Recognition of a polymer-forming cytoskeletal protein by a helical minibinder

A surface made largely of loops poses a mixed chemical problem. Its nonpolar side chains can be covered, but backbone groups and charges lie among them, and any polar group that a binder separates from water needs a new partner. The site considered here, on a polymer-forming cytoskeletal protein from Rhizobium, is of this kind, with several glycines leaving the main chain exposed.

Target sequence: MDDLNANIDGSIVLDRDVRFFGSVAGTLTVPAGRRFELHGSVGKDLIVEKGAAAIVAGIVHGTLINKGGDVLLTGVAERLEDRDPARPTRREAVS

Starting binder, 65 residues: DPTLDFLARLVREADREGDEQFFERVARAYFRFSRFNGPFPGESAARFEALLREVAGRFAERRAQ

This is the structural model for those sequences.
């Protein structure tokens, strides 16, 4: 898993497993088979495809869209959309 | 700062709804983000942290009732 600290002006579809610090201005997509950790920010939506995995510890300004991946939300998103009721986004209780 | 504007909106929403758990999640997200990505600009950070203290105080008053 690559640590990436960058400010990306547009949208991105991951082509590798990434632990992300910094910002994406647009939408970030985690394709099937990828693992992702968000510690920075996504300016629009974060899309997690079926068969992907994500730990969302950072900030999503728009919607966290879970299409059926393994998603844990410990940070914040404006909206949460679970599109596969069999694999809902898990939330960590604040402690 | 767009990130602080977003977080401030969430803090105000948590206060309005009386949702202390959500408030604490937003506060935690702010400090975690600052730790990993560097501090927000000083005046903006100070204003946001003042808002955090104000809302935390309101939750403390709610618990004391």
């Amino acid at each position: 898993m690559d640590d990436l600290n960058a400010n990306i002006d547009g949208s991105i579809v991951l082509d590798r497993d990434v632990r992300f610090f910094g910002s994406v201005a647009g939408t970030l997509t985690v394709p099937a088979g990828r693992r992702f950790e968000l510690h920075g920010s996504v300016g629009k939506d974060l899309i997690v495809e079926k068969g992907a995995a994500a730990i969302v510890a950072g900030i999503v300004h728009g919607t966290l869209i879970n299409k059926g991946g393994d998603v844990l939300l410990t940070g914040v998103a404006e909206r949460l959309e679970d599109r596969d009721p069999a694999r809902p986004t898990r939330r960590e209780a604040v402690s | 700062d767009p990130t602080l504007d977003f977080l401030a909106r969430l803090v105000r929403e948590a206060d309005r709804e009386g949702d202390e758990q959500f408030f604490e999640r937003v506060a935690r997200a702010y400090f975690r983000f600052s730790r990993f990505n560097g501090p927000f600009p000083g005046e903006s950070a100070a204003r946001f942290e003042a808002l955090l203290r104000e809302v935390a105080g309101r939750f403390a008053e709610r618990r004391a009732q």

All structures and outcomes described here are computed, not measured.

Two binder helices meet the target at the outset. On helix 1, Phe6, Leu7 and Leu10 lie over the region around target Ile59 and Val76, and Arg9 pairs with target Glu78. Helix 2 stretches from target Val94, past the same region, to target Phe21. Each variant is ranked against the parent sequence, meaning the best design up to that point.

Variant 1. Arg9→Glu, on helix 1, is predicted to be deleterious, and the parent sequence stands. The arginine forms a salt bridge with target Glu78, whereas the variant cannot be placed on the target with confidence. The swap would bring two carboxylates together, so both lost attraction and added repulsion may contribute.

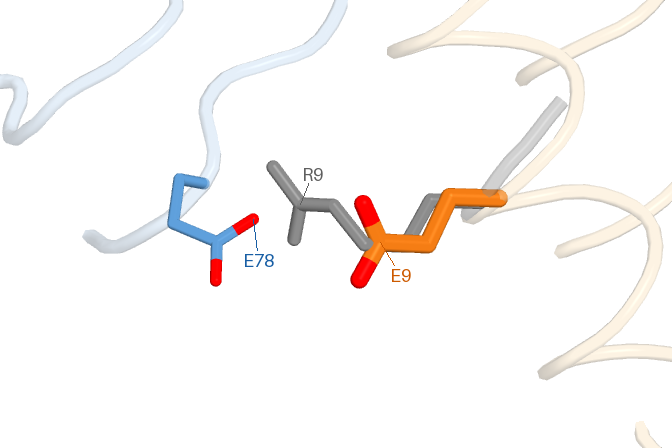
Arg9→Glu beside target Glu78, with the old side chain in gray, the new one in orange and the target in blue. Dashes in these pictures mark polar contacts in a single prediction; a bond that most other predictions lack is treated as absent in the text.

Variant 2. Arg9→Met also underperforms in silico, so arginine stays. Methionine is long and flexible but cannot form the salt bridge to target Glu78, and again no reliable binding geometry emerges. Since a neutral residue fails too, repulsion is unlikely to be the whole story: the ion pair itself appears to matter.

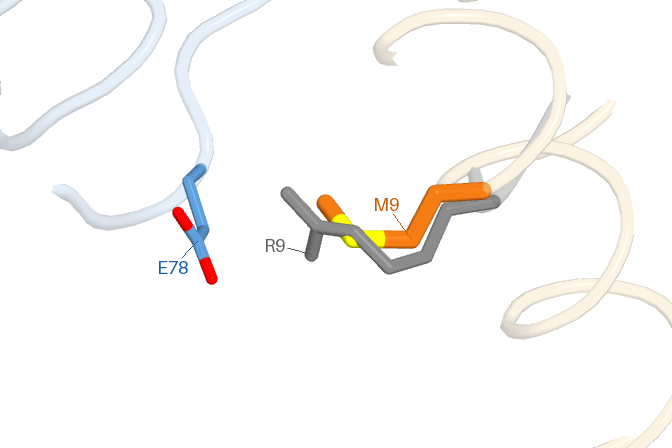
Arg9→Met, shown with target Glu78.

Variant 3. With Ala29→Thr, on helix 2, computed binding goes up sharply, and the swap is carried forward. Alanine touches only target Val76, while threonine rests against both Gly75 and Val76. Elsewhere, binder Phe6 loses contact with target Val60. A glycine leaves room above its backbone, and the short, branched threonine probably fills space that alanine cannot reach.

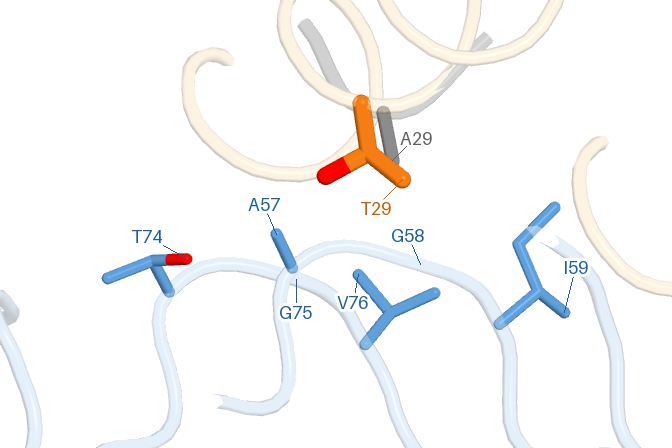
Ala29→Thr among target residues Ala57 to Ile59 and Thr74 to Val76.

Variant 4. Glu13→Arg, on helix 1, is expected to help and joins the parent sequence. The glutamate has no persistent partner on the target. Arginine engages target Glu78 twice, through a salt bridge to its side chain and a hydrogen bond to its backbone. The gain plausibly comes from giving this acidic residue a second cationic partner, one helical turn from binder Arg9.

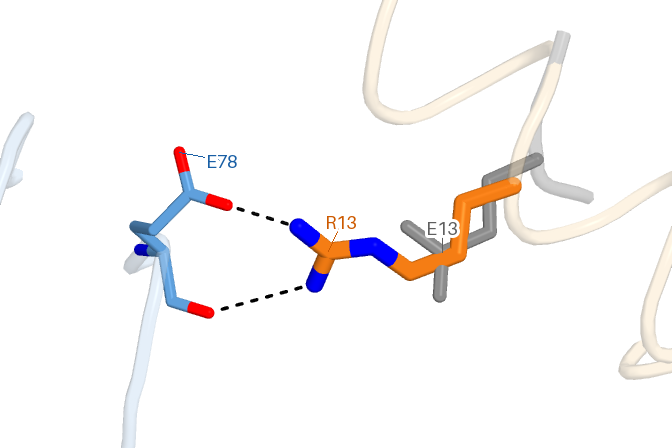
Glu13→Arg, shown with target Glu78.

Variant 5. Phe33→Trp, on helix 2, is expected to hurt and is set aside. Both rings lie against target Gly40, Ser41 and Ile59, so the contacts do not account for the difference. The larger indole may fit less comfortably, and it reaches no additional target residue.

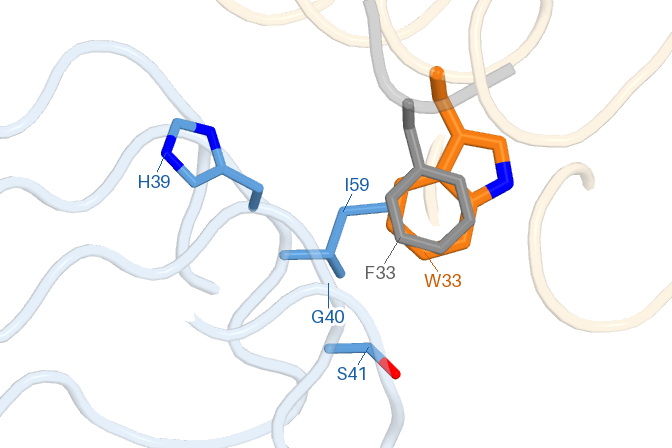
Phe33→Trp with target His39, Gly40, Ser41 and Ile59.

Variant 6. Phe6→Lys, on helix 1, is predicted to be strongly deleterious, and phenylalanine is retained. The ring sits against target Ile59, His61 and Glu78. Lysine holds no lasting contact, even with that glutamate, and the binder adopts a different pose. This suggests that the flat, nonpolar ring helps to position the binder in a way that a flexible cation cannot.

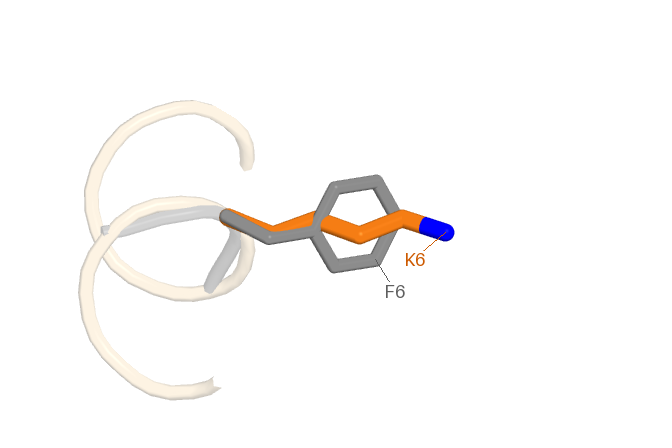
Phe6→Lys, with the old binder laid onto the new pose and no target residue close enough to be drawn.

Variant 7. Glu24→Leu, on helix 2, outperforms the parent sequence in silico and is adopted. In the parent, Glu24 no longer makes steady contact with the target, whereas leucine settles against target Val94. Binder Gln21 now also touches that valine and hydrogen-bonds to its backbone. Farther along, binder Asn37 gains a hydrogen bond to the backbone of target Gly22, while binder Arg32 loses those to the backbone of target Ala57 and Thr74. An aliphatic side chain likely suits a valine better than a carboxylate does, though the accompanying shifts may share in the gain.

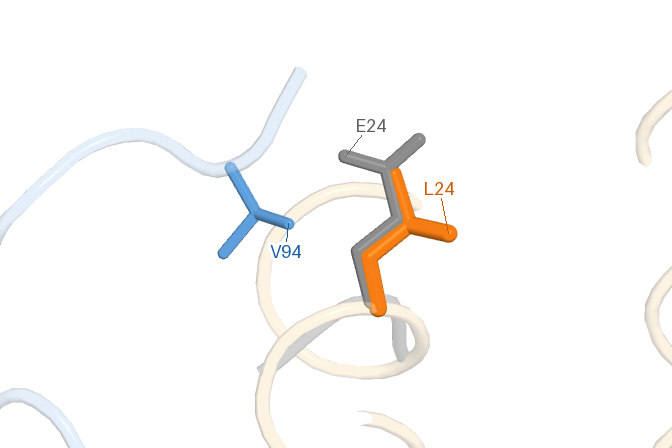
Glu24→Leu, shown with target Val94.

Variant 8. Computed binding goes down steeply with Leu10→Lys, on helix 1, and the swap is dropped. Leucine covers target Val76; with lysine, the prediction settles on no dependable arrangement of the complex. A likely cause is the cost of stripping water from a charged amine at a nonpolar contact.

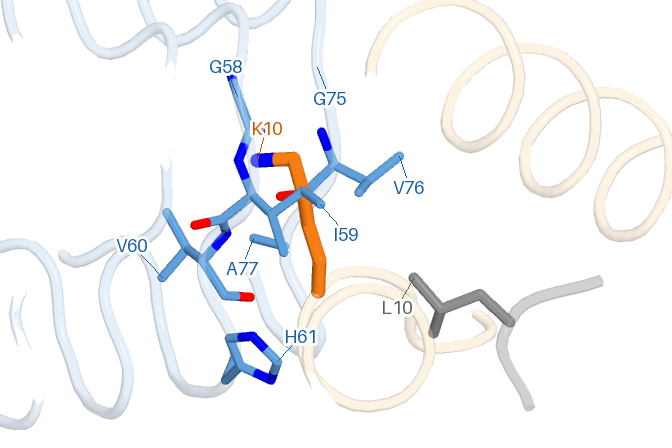
Leu10→Lys, with the variant laid onto the earlier design's pose, near target Gly58 to His61 and Gly75 to Ala77.

Variant 9. Gln21→Trp, on helix 2, underperforms in silico, leaving the parent sequence unchanged. Glutamine lies along target Ala93 and Val94 and hydrogen-bonds to the Val94 backbone. Tryptophan touches both residues and adds target Glu92, but lacks the hydrogen bond. Broader coverage apparently does not repay the loss of a well-directed polar interaction.

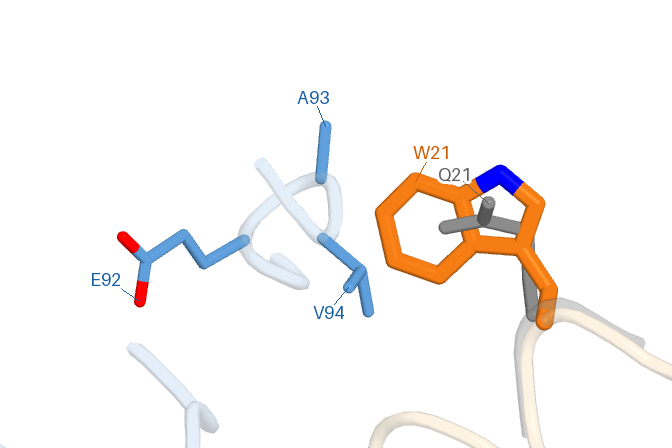
Gln21→Trp with target Glu92, Ala93 and Val94.

Variant 10. Arg28→Met, on helix 2, is predicted to be neutral and is not taken up. Arginine hydrogen-bonds to the backbone of target Thr74 and forms a salt bridge with target Glu92, while methionine only grazes target Val94. Binder Arg32, however, recovers its hydrogen bonds to the backbone of target Ala57 and Thr74, although binder Asn37 loses its bond to target Gly22. One arginine seems able to compensate for the other.

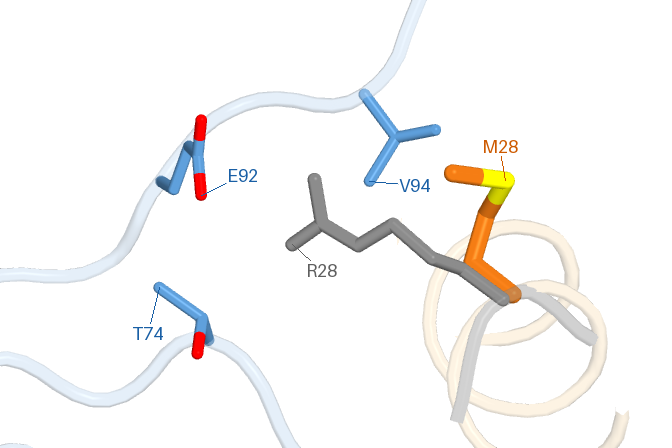
Arg28→Met with target Thr74, Glu92 and Val94.

Variant 11. Phe6→Tyr is expected to hurt, so the parent sequence stands. Tyrosine keeps the ring's contacts with target Ile59, His61 and Glu78, adds target Val60, and hydrogen-bonds to the backbone of Val60 and Glu78. These richer contacts do not explain the decline. Perhaps removing water from the hydroxyl and making room for it costs more than the new bonds return.

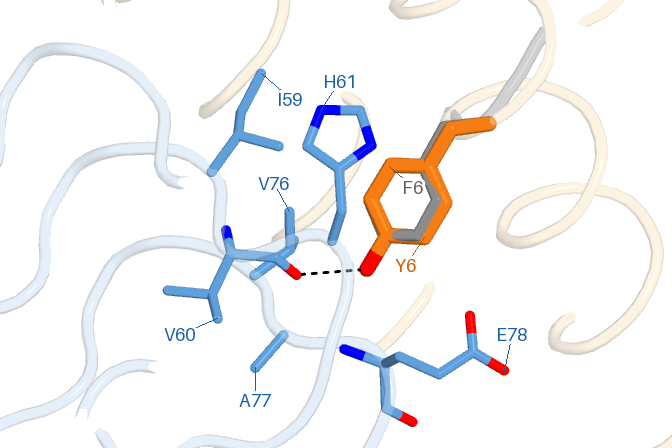
Phe6→Tyr among target residues Ile59 to His61 and Val76 to Glu78.

Variant 12. Phe6→Asn lowers computed binding as well and is discarded. Asparagine touches and hydrogen-bonds to target His61, but gives up the ring's contacts with target Ile59 and Glu78. New contacts from binder Thr3 to target His61 and from binder Leu10 to target Glu78 do not make up the difference. Together with lysine and tyrosine, this points to a preference for a wholly nonpolar ring at position 6.

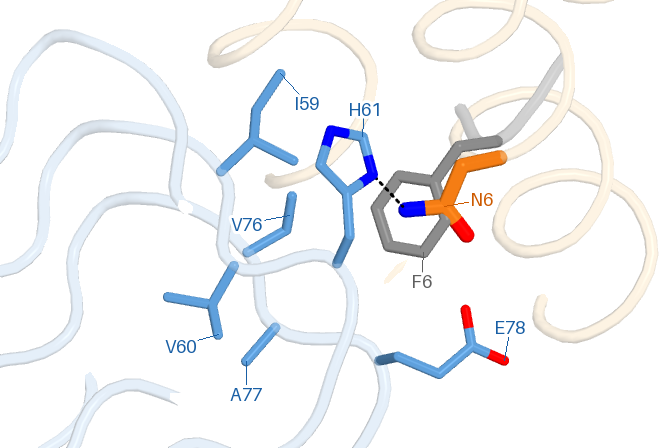
Phe6→Asn among target residues Ile59 to His61 and Val76 to Glu78.

Variant 13. Gln21→Leu is predicted to be deleterious, and glutamine remains. Leucine merely brushes target Ala93 and loses both the packing and the backbone hydrogen bond at target Val94. Binder Thr29 also slips out of contact with target Gly75. Leucine and tryptophan differ greatly in size, yet both forfeit the same hydrogen bond, which implicates the glutamine amide as the useful feature.

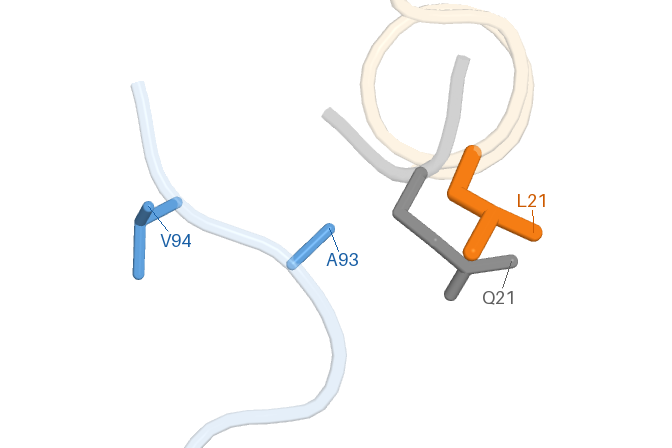
Gln21→Leu with target Ala93 and Val94.

Variant 14. Phe36→Asp, on helix 2, is predicted to be beneficial and passes into the parent sequence. Old and new side chains both rest on target Phe21, and binder Phe6 regains contact with target Val60. The contacts offer no clear reason why a carboxylate should do better than a second aromatic ring here. The position may be exposed enough for a small, hydrated residue to sit more easily.

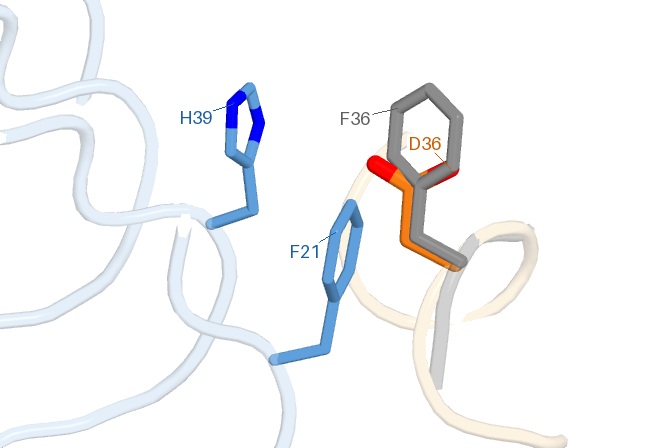
Phe36→Asp with target Phe21 and His39.

Variant 15. With Thr29→Ser, computed binding goes down, and threonine is kept. In this parent it touches target Ile59, Gly75 and Val76. Serine reaches only Val76, though binder Arg28 picks up packing against target Glu92. Because serine preserves the hydroxyl and lacks only the methyl group, that methyl is the likely source of the better fit.

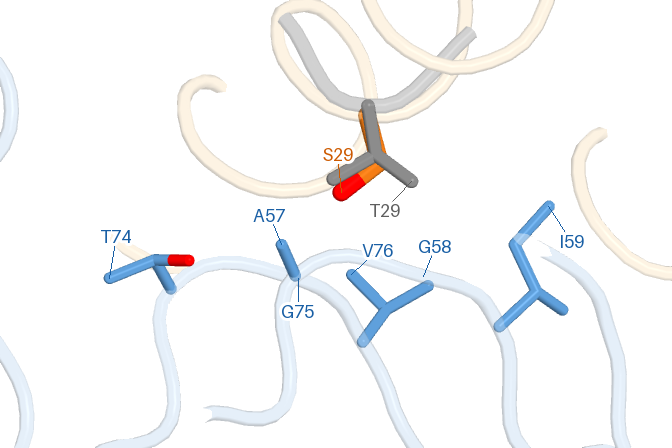
Thr29→Ser among target residues Ala57 to Ile59 and Thr74 to Val76.

Variant 16. Thr29→Asn underperforms by a wide margin in silico and is rejected. Asparagine stays against target Val76 and hydrogen-bonds to the backbone of target Ala57 and Gly58, but loses threonine's contacts with Ile59 and Gly75. Binder Phe6 also parts from target Val60. Read alongside alanine and serine, the result suggests that compact, branched shape matters more here than added hydrogen bonds.

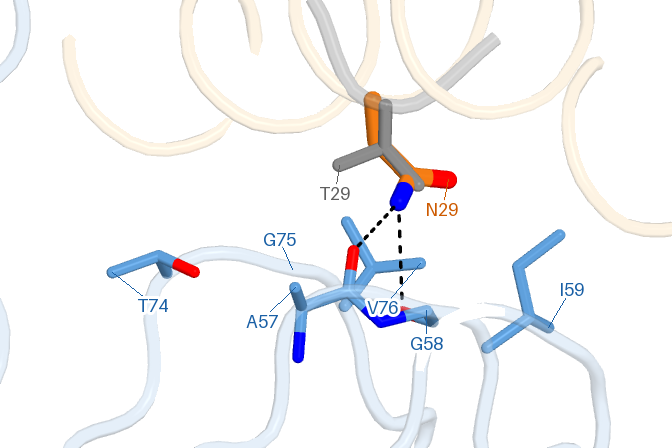
Thr29→Asn among target residues Ala57 to Ile59 and Thr74 to Val76.

Variant 17. Phe33→Lys is expected to hurt and is not kept. Lysine still reaches target Ile59 but leaves target Gly40 and Ser41, which the ring covers. Binder Phe6, Leu7 and Gln21 lose their packing against target Val60, Ile59 and Val94, respectively, while binder Arg25 gains contact with target Arg91. With tryptophan also disfavored, a phenyl ring seems to offer the breadth this loop needs without excess bulk.

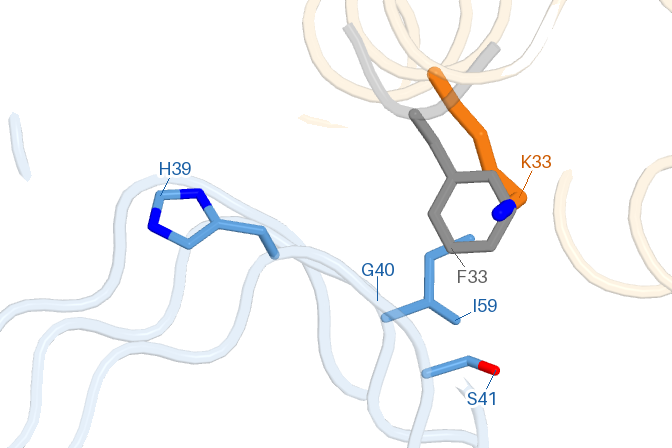
Phe33→Lys with target His39, Gly40, Ser41 and Ile59.

The best design of the series is variant 14, which combines Glu13→Arg, Glu24→Leu, Ala29→Thr and Phe36→Asp. It far outperforms the starting binder in silico, and its interface is predicted with confidence.

Final sequence: DPTLDFLARLVRRADREGDEQFFLRVARTYFRFSRDNGPFPGESAARFEALLREVAGRFAERRAQ

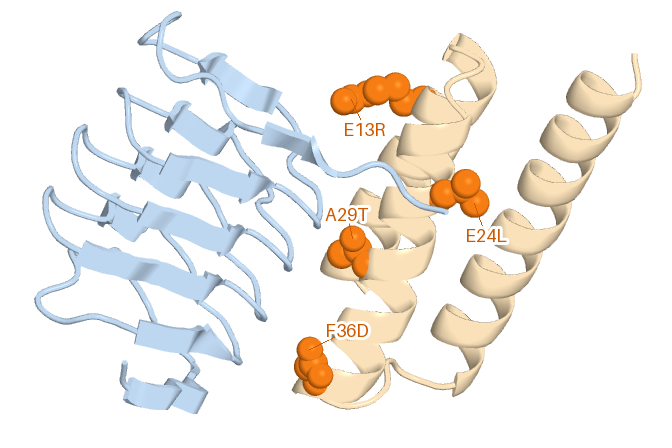
The whole final complex, with the target in pale blue, the binder in pale orange and the side chains that differ from the start as orange spheres.

For this target, the predictions favor a closely fitted, mostly nonpolar center over Ile59, Gly75, Val76 and the neighboring loop. The binder supplies it with phenylalanine at positions 6 and 33, leucine at 10 and a small, branched threonine at 29. Binder Leu7 and Val26 also touch this patch, and Arg25, Arg32 and Asn37 make contacts around it, but none of these is varied.

Around the center, the predictions favor arginines at binder positions 9 and 13 to pair with target Glu78. At target Val94 they favor leucine at binder position 24 for packing and glutamine at 21 for the backbone hydrogen bond. Position 28 tolerates methionine, and position 36 does better with aspartate than with phenylalanine, for reasons that remain unclear.

The swaps to avoid, by these predictions, are lysine at 6, 10 or 33, loss of the positive charge at 9, hydrophobic replacements at 21 and a larger ring at 33. Extra hydrogen bonds are no guarantee of improvement: tyrosine and asparagine at 6, and asparagine at 29, all form them, and all lower computed binding.